A binder for this winged helix-turn-helix domain-containing protein faced a mixed chemical problem. The site combined exposed leucine, methionine and proline side chains with positively charged lysines and arginines and stretches of accessible backbone. Covering greasy surface is generally favorable, but any polar group buried along with it loses its water and needs a new partner.

The target sequence was: MANKTTQSNQILEYMRQGNSITPLEALNLFGCMRLGARIYDLSQAGHVIHREMVHDQRTGKKYASYRLLEASHA

The starting design, a 91-residue minibinder, was: YLQLIYNFIQDNFEKYENVFRKLVEGGSEKDKKLFRKERRKFKKKQRKELKKFIKKEGLKPLSDDRVAEIVDNFTDDFFFEFFGPKIQSFL

This is the structural model for those sequences.
């Protein structure tokens, strides 16, 4: 999973299916340990991505959740 | 089991969040220099703590190189998560 372009494409496709993605989801699904950097890469490519901080009540942790903003999105 | 390691490092990172946040808010070259120093110190400590955690929890042993890779990647991603893209200039 060292190919940045491959992970970016996987993350992009996952979000295009209507999913949000968190760092742990990117790790589990695609072996991506640097979701923030991949989101930056996608933004540089012209994709509009929303970042929201989410608090997980079960763990007490805060983490970023990212989703793709497209014209078909309301 | 990388989720357990992620949570472990995040817990440790949160103890230092205010230290890093003050430096990011300051934003001077002095603050950036201190940020990089504290970041290096944090990563060095977390490599040691992670190896102890892996043994304590009975998790699959990891090479020193793999431990360093995990700590480096997760720590820098926490900076992006907690401070946003502006952190790039501090790293």
């Amino acid at each position: 999973m060292a190919n940045k372009t491959t992970q970016s494409n996987q993350i992009l496709e996952y979000m295009r299916q209507g999913n949000s993605i968190t760092p742990l989801e990117a790790l589990n699904l695609f072996g991506c340990m640097r979701l923030g950097a991949r989101i930056y890469d996608l933004s540089q490519a012209g994709h509009v991505i929303h970042r929201e901080m989410v608090h997980d009540q079960r763990t007490g942790k805060k983490y970023a959740s990212y989703r793709l903003l497209e014209a078909s999105h309301a | 089991y990388l989720q357990l390691i992620y949570n472990f490092i995040q817990d440790n990172f949160e103890k230092y969040e205010n230290v890093f946040r003050k430096l990011v808010e300051g934003g001077s070259e002095k603050d950036k220099k201190l940020f990089r120093k504290e970041r290096r110190k944090f990563k060095k400590k977390q490599r040691k703590e992670l190896k102890k955690f892996i043994k304590k929890e009975g998790l699959k042993p990891l090479s020193d190189d793999r431990v360093a890779e995990i700590v480096d990647n997760f720590t820098d991603d926490f900076f992006f998560e907690f401070f946003g893209p502006k952190i790039q200039s501090f790293l």

Nothing was measured in a lab: all structures were computed, and each effect was judged from the predicted interface.

Two binder helices met the target. Helix 1 lay against target Pro23, Leu24 and Leu27 and reached Lys61 and Lys62, while helix 3 ran past target Met33, Arg34 and Gly36 toward Ala64. Each mutant was built from, and compared with, the best design up to that point, here called the parent sequence.

I70V+D77Y was predicted to be strongly deleterious. Binder Ile70 had only grazed target Met33, but Asp77 had rested against target Arg34 and hydrogen-bonded to the backbone of Gly36. The mutant could not be placed reliably on the target. Exchanging a small carboxylate for a bulky ring seemed the likelier cause, though the pairing left that open.

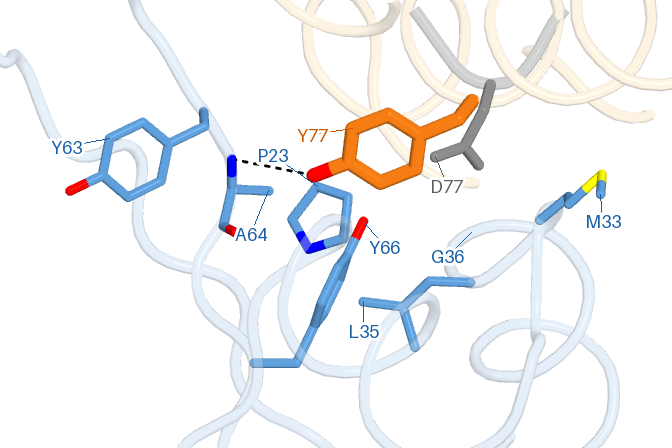
D77Y, with the old side chain in gray, the new one in orange and target residues, including Leu35 and Gly36, in blue. Only one of the repeated predictions is pictured each time, with dashes for its possible hydrogen bonds; a bond that most other predictions lack is treated as absent in the text.

D77Y+E81M was also strongly deleterious in the prediction. Besides Asp77, it replaced binder Glu81, which had contacted target Pro23 and Ala64 and bonded through its backbone to Arg51. With no trustworthy model of the complex, the damage could not be apportioned.

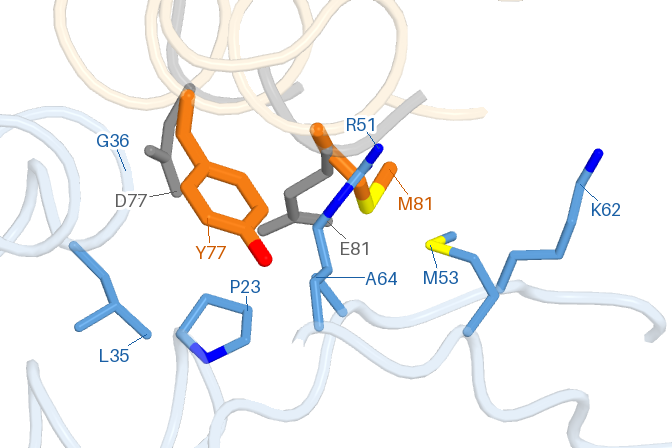
D77Y+E81M near target Pro23, Gly36, Arg51 and Ala64.

E14M was predicted to be beneficial and entered the parent sequence. Glu14, on binder helix 1, had skimmed target Gly60, Lys61 and Lys62, whereas the methionine made no lasting contact, and binder Gln3 lost its hold on target Asn28. These contacts did not explain the gain, although methionine's good fit to helical backbones may have helped.

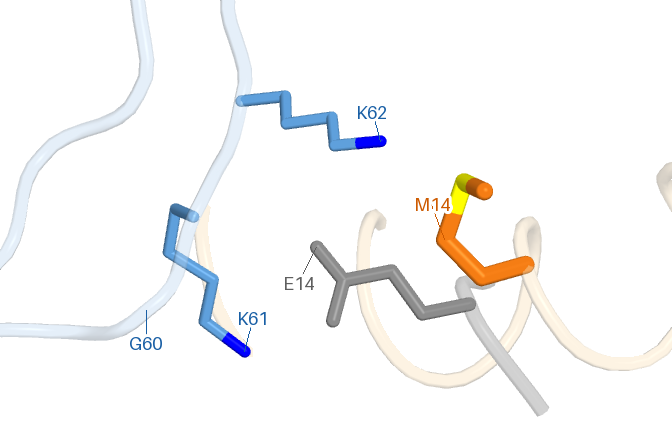
E14M beside target Gly60, Lys61 and Lys62.

The prediction for L2V+F80W was deleterious. Binder Val2 still touched target Leu27, as the leucine had. Binder Phe80 had covered target Gly36, Ala37 and Tyr40, and the tryptophan lost Ala37. The larger ring may have fitted less well, or valine may have weakened helix 1. New salt bridges to target Arg34 did not compensate.

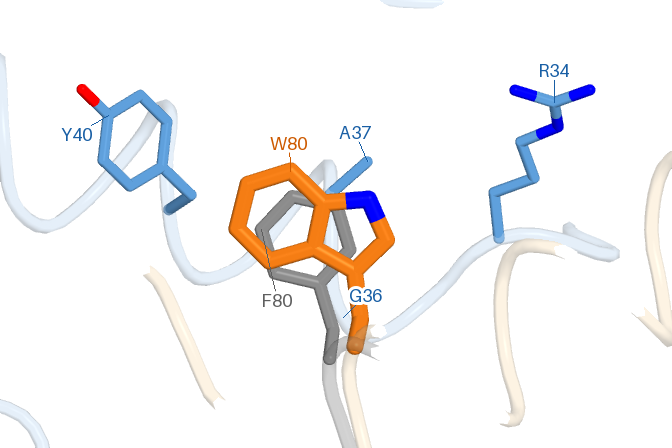
F80W with target Arg34, Gly36, Ala37 and Tyr40.

Q3R was predicted to be neutral and was not kept. Either side chain lay against target Leu24, suggesting that this contact needed only a stretch of methylene groups. Binder Asp72, Asn73 and Asp76 gained polar contacts with target Arg34, to no net advantage.

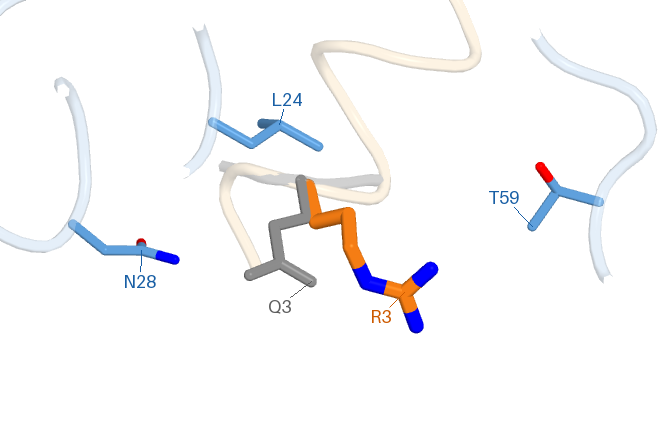
Q3R near target Leu24, Asn28 and Thr59.

For D77Y+F80E, the predicted effect was strongly deleterious. In the parent sequence, Asp77 hydrogen-bonded to the backbone of target Leu35 and Gly36, and Phe80 covered the adjoining helical surface. Putting a ring at the polar position and a charge at the nonpolar one plausibly mismatched both, and no dependable binding arrangement emerged.

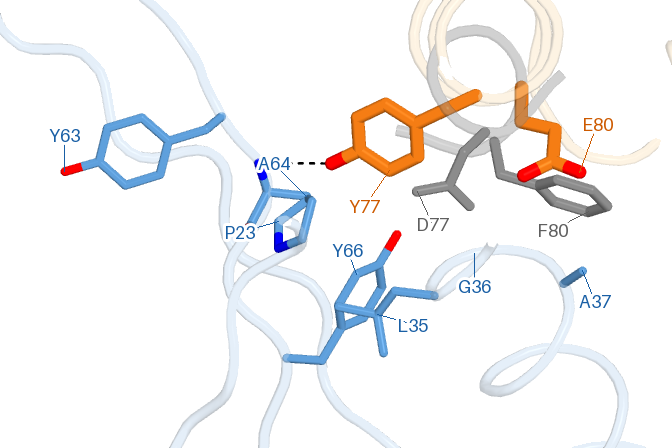
D77Y+F80E around target Leu35, Gly36 and Ala37.

I70M+D77L came out as deleterious in the prediction. Binder position 70 stayed at the fringe of target Met33. Leu77 fitted against target Pro23, Arg34 and Leu35, but the backbone hydrogen bonds disappeared. Target Leu35 and Gly36 began a helix, where free backbone NH groups typically welcome a carboxylate, so leucine probably filled the space without supplying the chemistry.

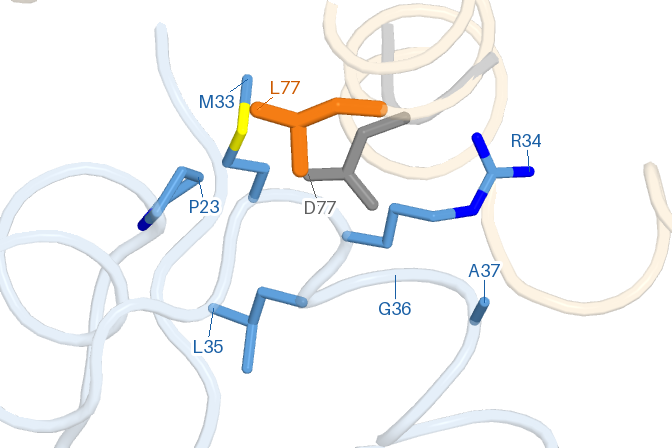
D77L among target Pro23, Arg34, Leu35 and Gly36.

N7H+Q10M was predicted to be neutral, leaving the parent sequence unchanged. Binder His7 kept the asparagine's contact with target Lys61, while Met10 gave up the glutamine's hydrogen bond to the backbone of target Lys62. New hydrogen bonds, from binder Asn73 to target Arg34 and from binder Asp77 to target Ala37, may have offset that loss.

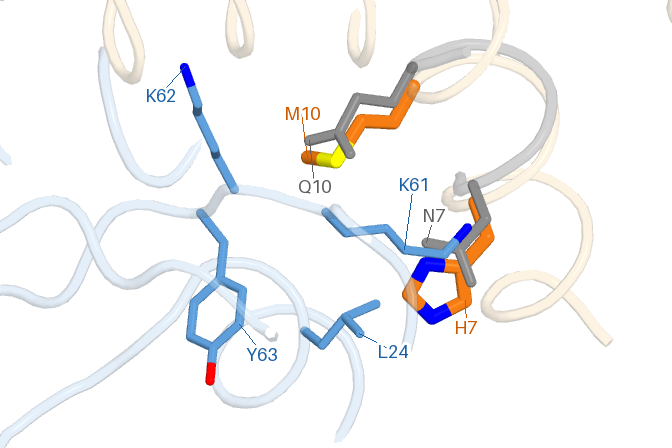
N7H+Q10M beside target Leu24, Lys61, Lys62 and Tyr63.

A deleterious effect was predicted for N7E+N73M. Binder Glu7 still met target Lys61, and Met73 retained contact with target Met33 and Arg34 while adding Met1. Farther along helix 3, however, Asp77, Phe80 and Glu81 each lost some packing, hinting at a shift in how the helix sat. Neither substitution could be blamed alone.

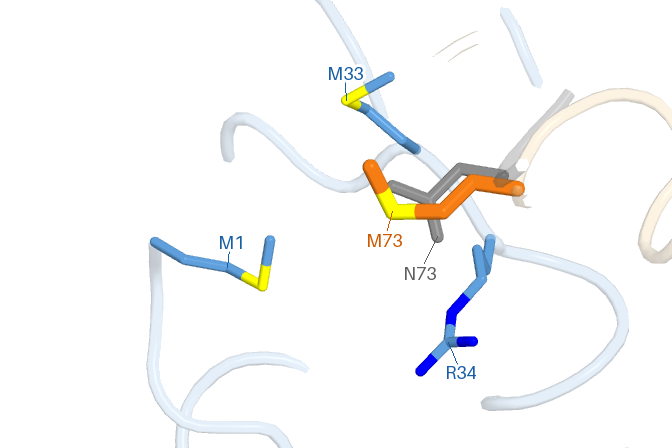
N73M with target Met1, Met33 and Arg34.

F80W+E81V was likewise predicted to be deleterious. This time binder Trp80 kept all of the phenylalanine's partners. Val81 preserved the backbone bond to target Arg51 and the contact with Ala64, but traded Tyr63 for Met53. Valine's branched side chain suits helices poorly and may have contributed, as may the tryptophan's bulk.

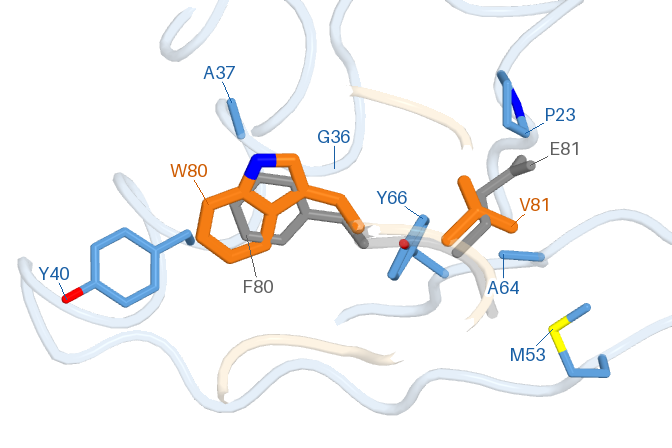
F80W+E81V near target Gly36, Tyr40, Met53 and Ala64.

F74L+E81Q was beneficial in the prediction, and both substitutions joined E14M in the parent sequence. Binder Leu74 stayed on target Met33 but no longer reached Leu27. Gln81 kept the backbone bond to target Arg51, exchanged Tyr63 for Pro23 and added a hydrogen bond to the backbone of Ala64. An amide can donate a hydrogen bond where a carboxylate cannot, which offered a plausible explanation, but neither substitution was tested alone.

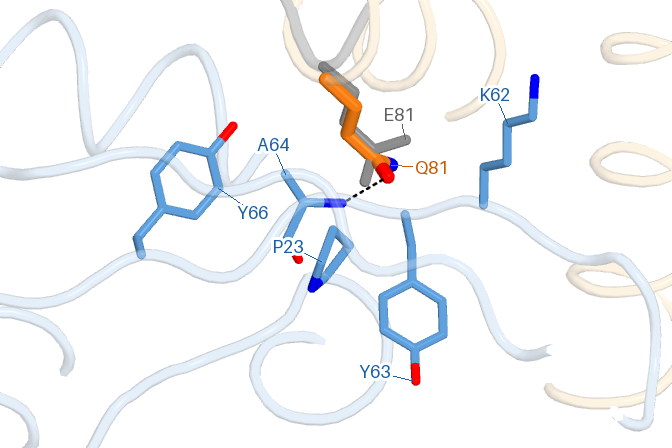
E81Q among target Pro23, Tyr63, Ala64 and Tyr66.

Q10M+D76Y was predicted to be strongly deleterious. Binder Met10 again lacked the hydrogen bond to target Lys62, and it also let go of Lys61. Tyr76 leaned on target Arg34, which the aspartate had only brushed, and binder Glu69 left target Met33. The added packing apparently could not replace a hydrogen bond and a complementary charge.

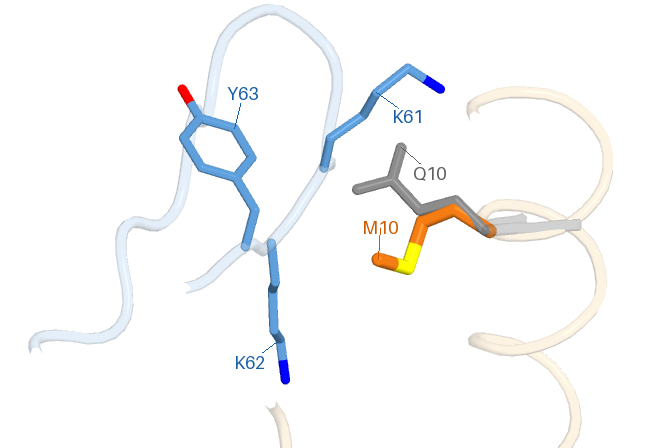
Q10M next to target Lys61, Lys62 and Tyr63.

M14W+D77Q also drew a strongly deleterious prediction. Binder Met14 had by now settled against target Lys61 and Lys62, and Asp77 still held the backbone of target Leu35 and Gly36. The mutant's placement was too uncertain to interpret. Longer, uncharged glutamine was probably a poor stand-in for aspartate, though the tryptophan could have shared responsibility.

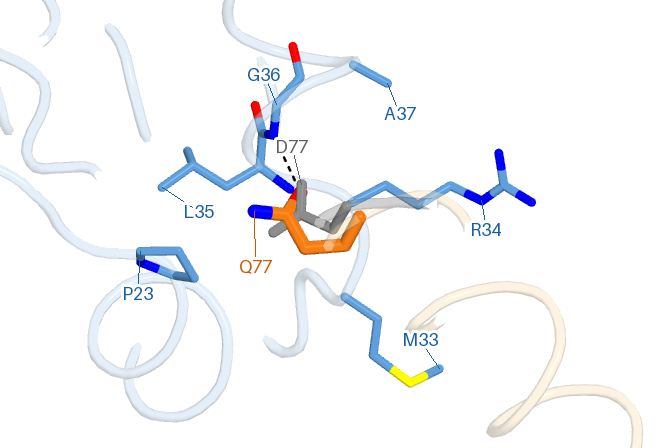
D77Q near target Arg34, Leu35, Gly36 and Ala37.

On its own, D76Q was predicted to be deleterious. Binder Gln76 both touched and hydrogen-bonded to target Arg34, making closer contact than the aspartate had. Opposite charges attract even without close contact, however, and Asp76 had formed a salt bridge with this arginine in several earlier models, so losing the charge was a reasonable explanation.

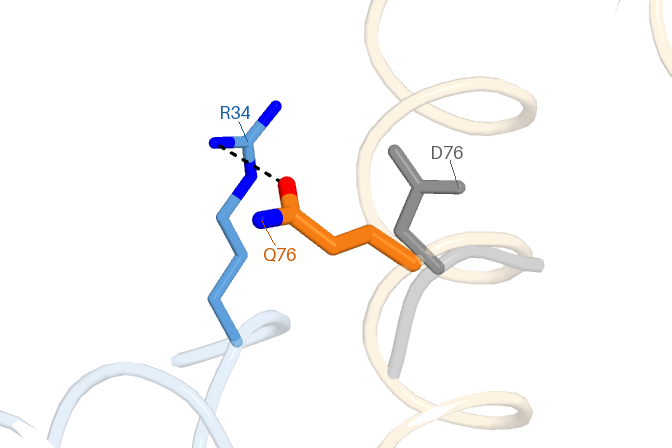
D76Q beside target Arg34.

Y1Q+N7L was predicted to be strongly beneficial, and both substitutions were carried forward. Binder position 1 had no persistent target contact before or after, and position 7 remained at the edge of target Lys61, so the contacts gave no explanation. Leucine favors helices much more than asparagine does and may have steadied helix 1, but its share was not isolated.

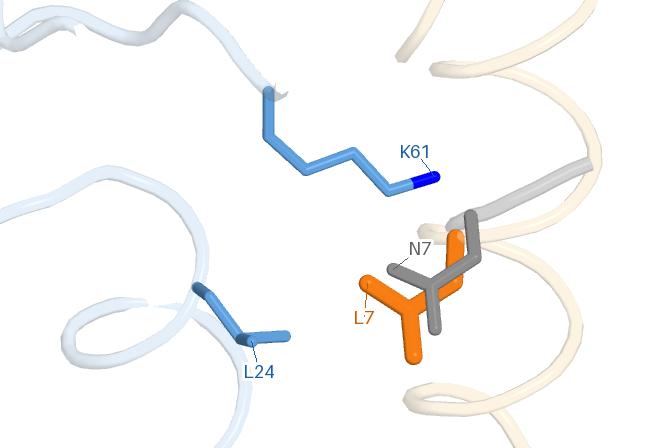
N7L with target Leu24 and Lys61.

For Q10M+F82I, the prediction was strongly deleterious. Binder Met10 lay against target Lys61 and Tyr63 without the hydrogen bond to Lys62. Binder Phe82 had packed against target Met53 and Lys62 and bonded through its backbone to Arg51, whereas Ile82 merely grazed Arg51. Binder Met14 and Glu17 also lost the target lysines, suggesting that this whole side had loosened.

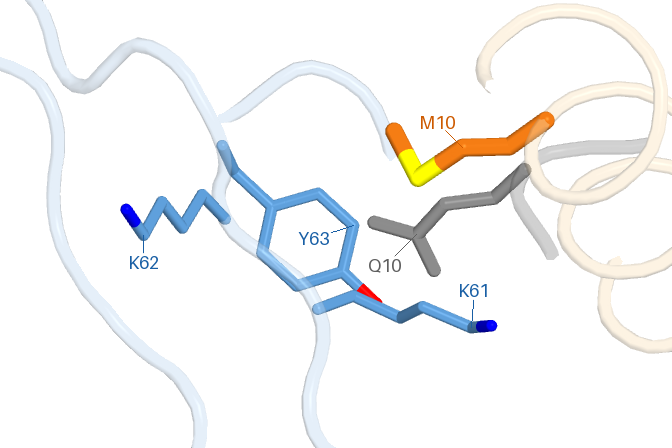
Q10M alongside target Lys61, Lys62 and Tyr63.

The best design overall carried Y1Q+N7L+E14M+F74L+E81Q, was predicted to be far better than the start and had a confidently modelled interface. Its sequence was: QLQLIYLFIQDNFMKYENVFRKLVEGGSEKDKKLFRKERRKFKKKQRKELKKFIKKEGLKPLSDDRVAEIVDNLTDDFFFQFFGPKIQSFL

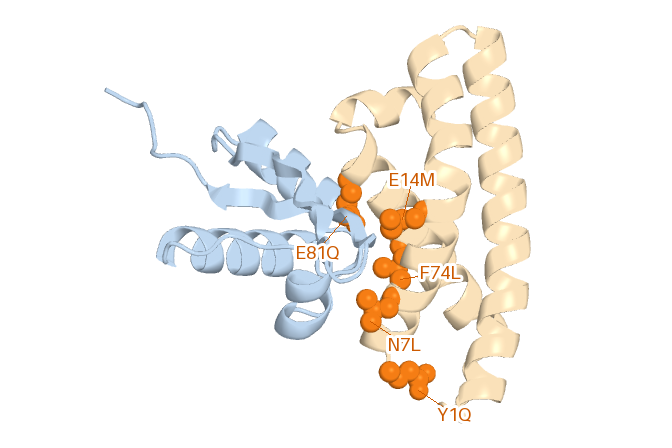
The final complex, with the target in pale blue, the binder in pale orange and side chains that differ from the start as orange spheres.

Taken together, the predictions favored a binder that paired polar side chains with the target's exposed backbone: aspartate at 77 for target Leu35 and Gly36, glutamine at 81 for Ala64 and glutamine at 10 for Lys62. Every mutant lacking Asp77 fared worse, although each carried another substitution, while the loss of Gln10 was tolerated only alongside N7H. The favored design also kept acids near the target's positive charges, with binder Asp76 by Arg34, Asp11 by Lys61 and Glu17 by Lys62.

Nonpolar side chains supplied the surrounding packing: binder Leu2 and Tyr6 on the target's Pro23, Leu24 and Leu27 patch, Leu74 on Met33, Phe80 over Gly36 and Phe82 against Met53. Helix-friendly residues at binder positions 7 and 14 accompanied predicted gains. The predictions argued against neutralizing position 76 and, on the evidence of paired substitutions, against replacing Asp77, Phe80 or Phe82, or putting valine at 81.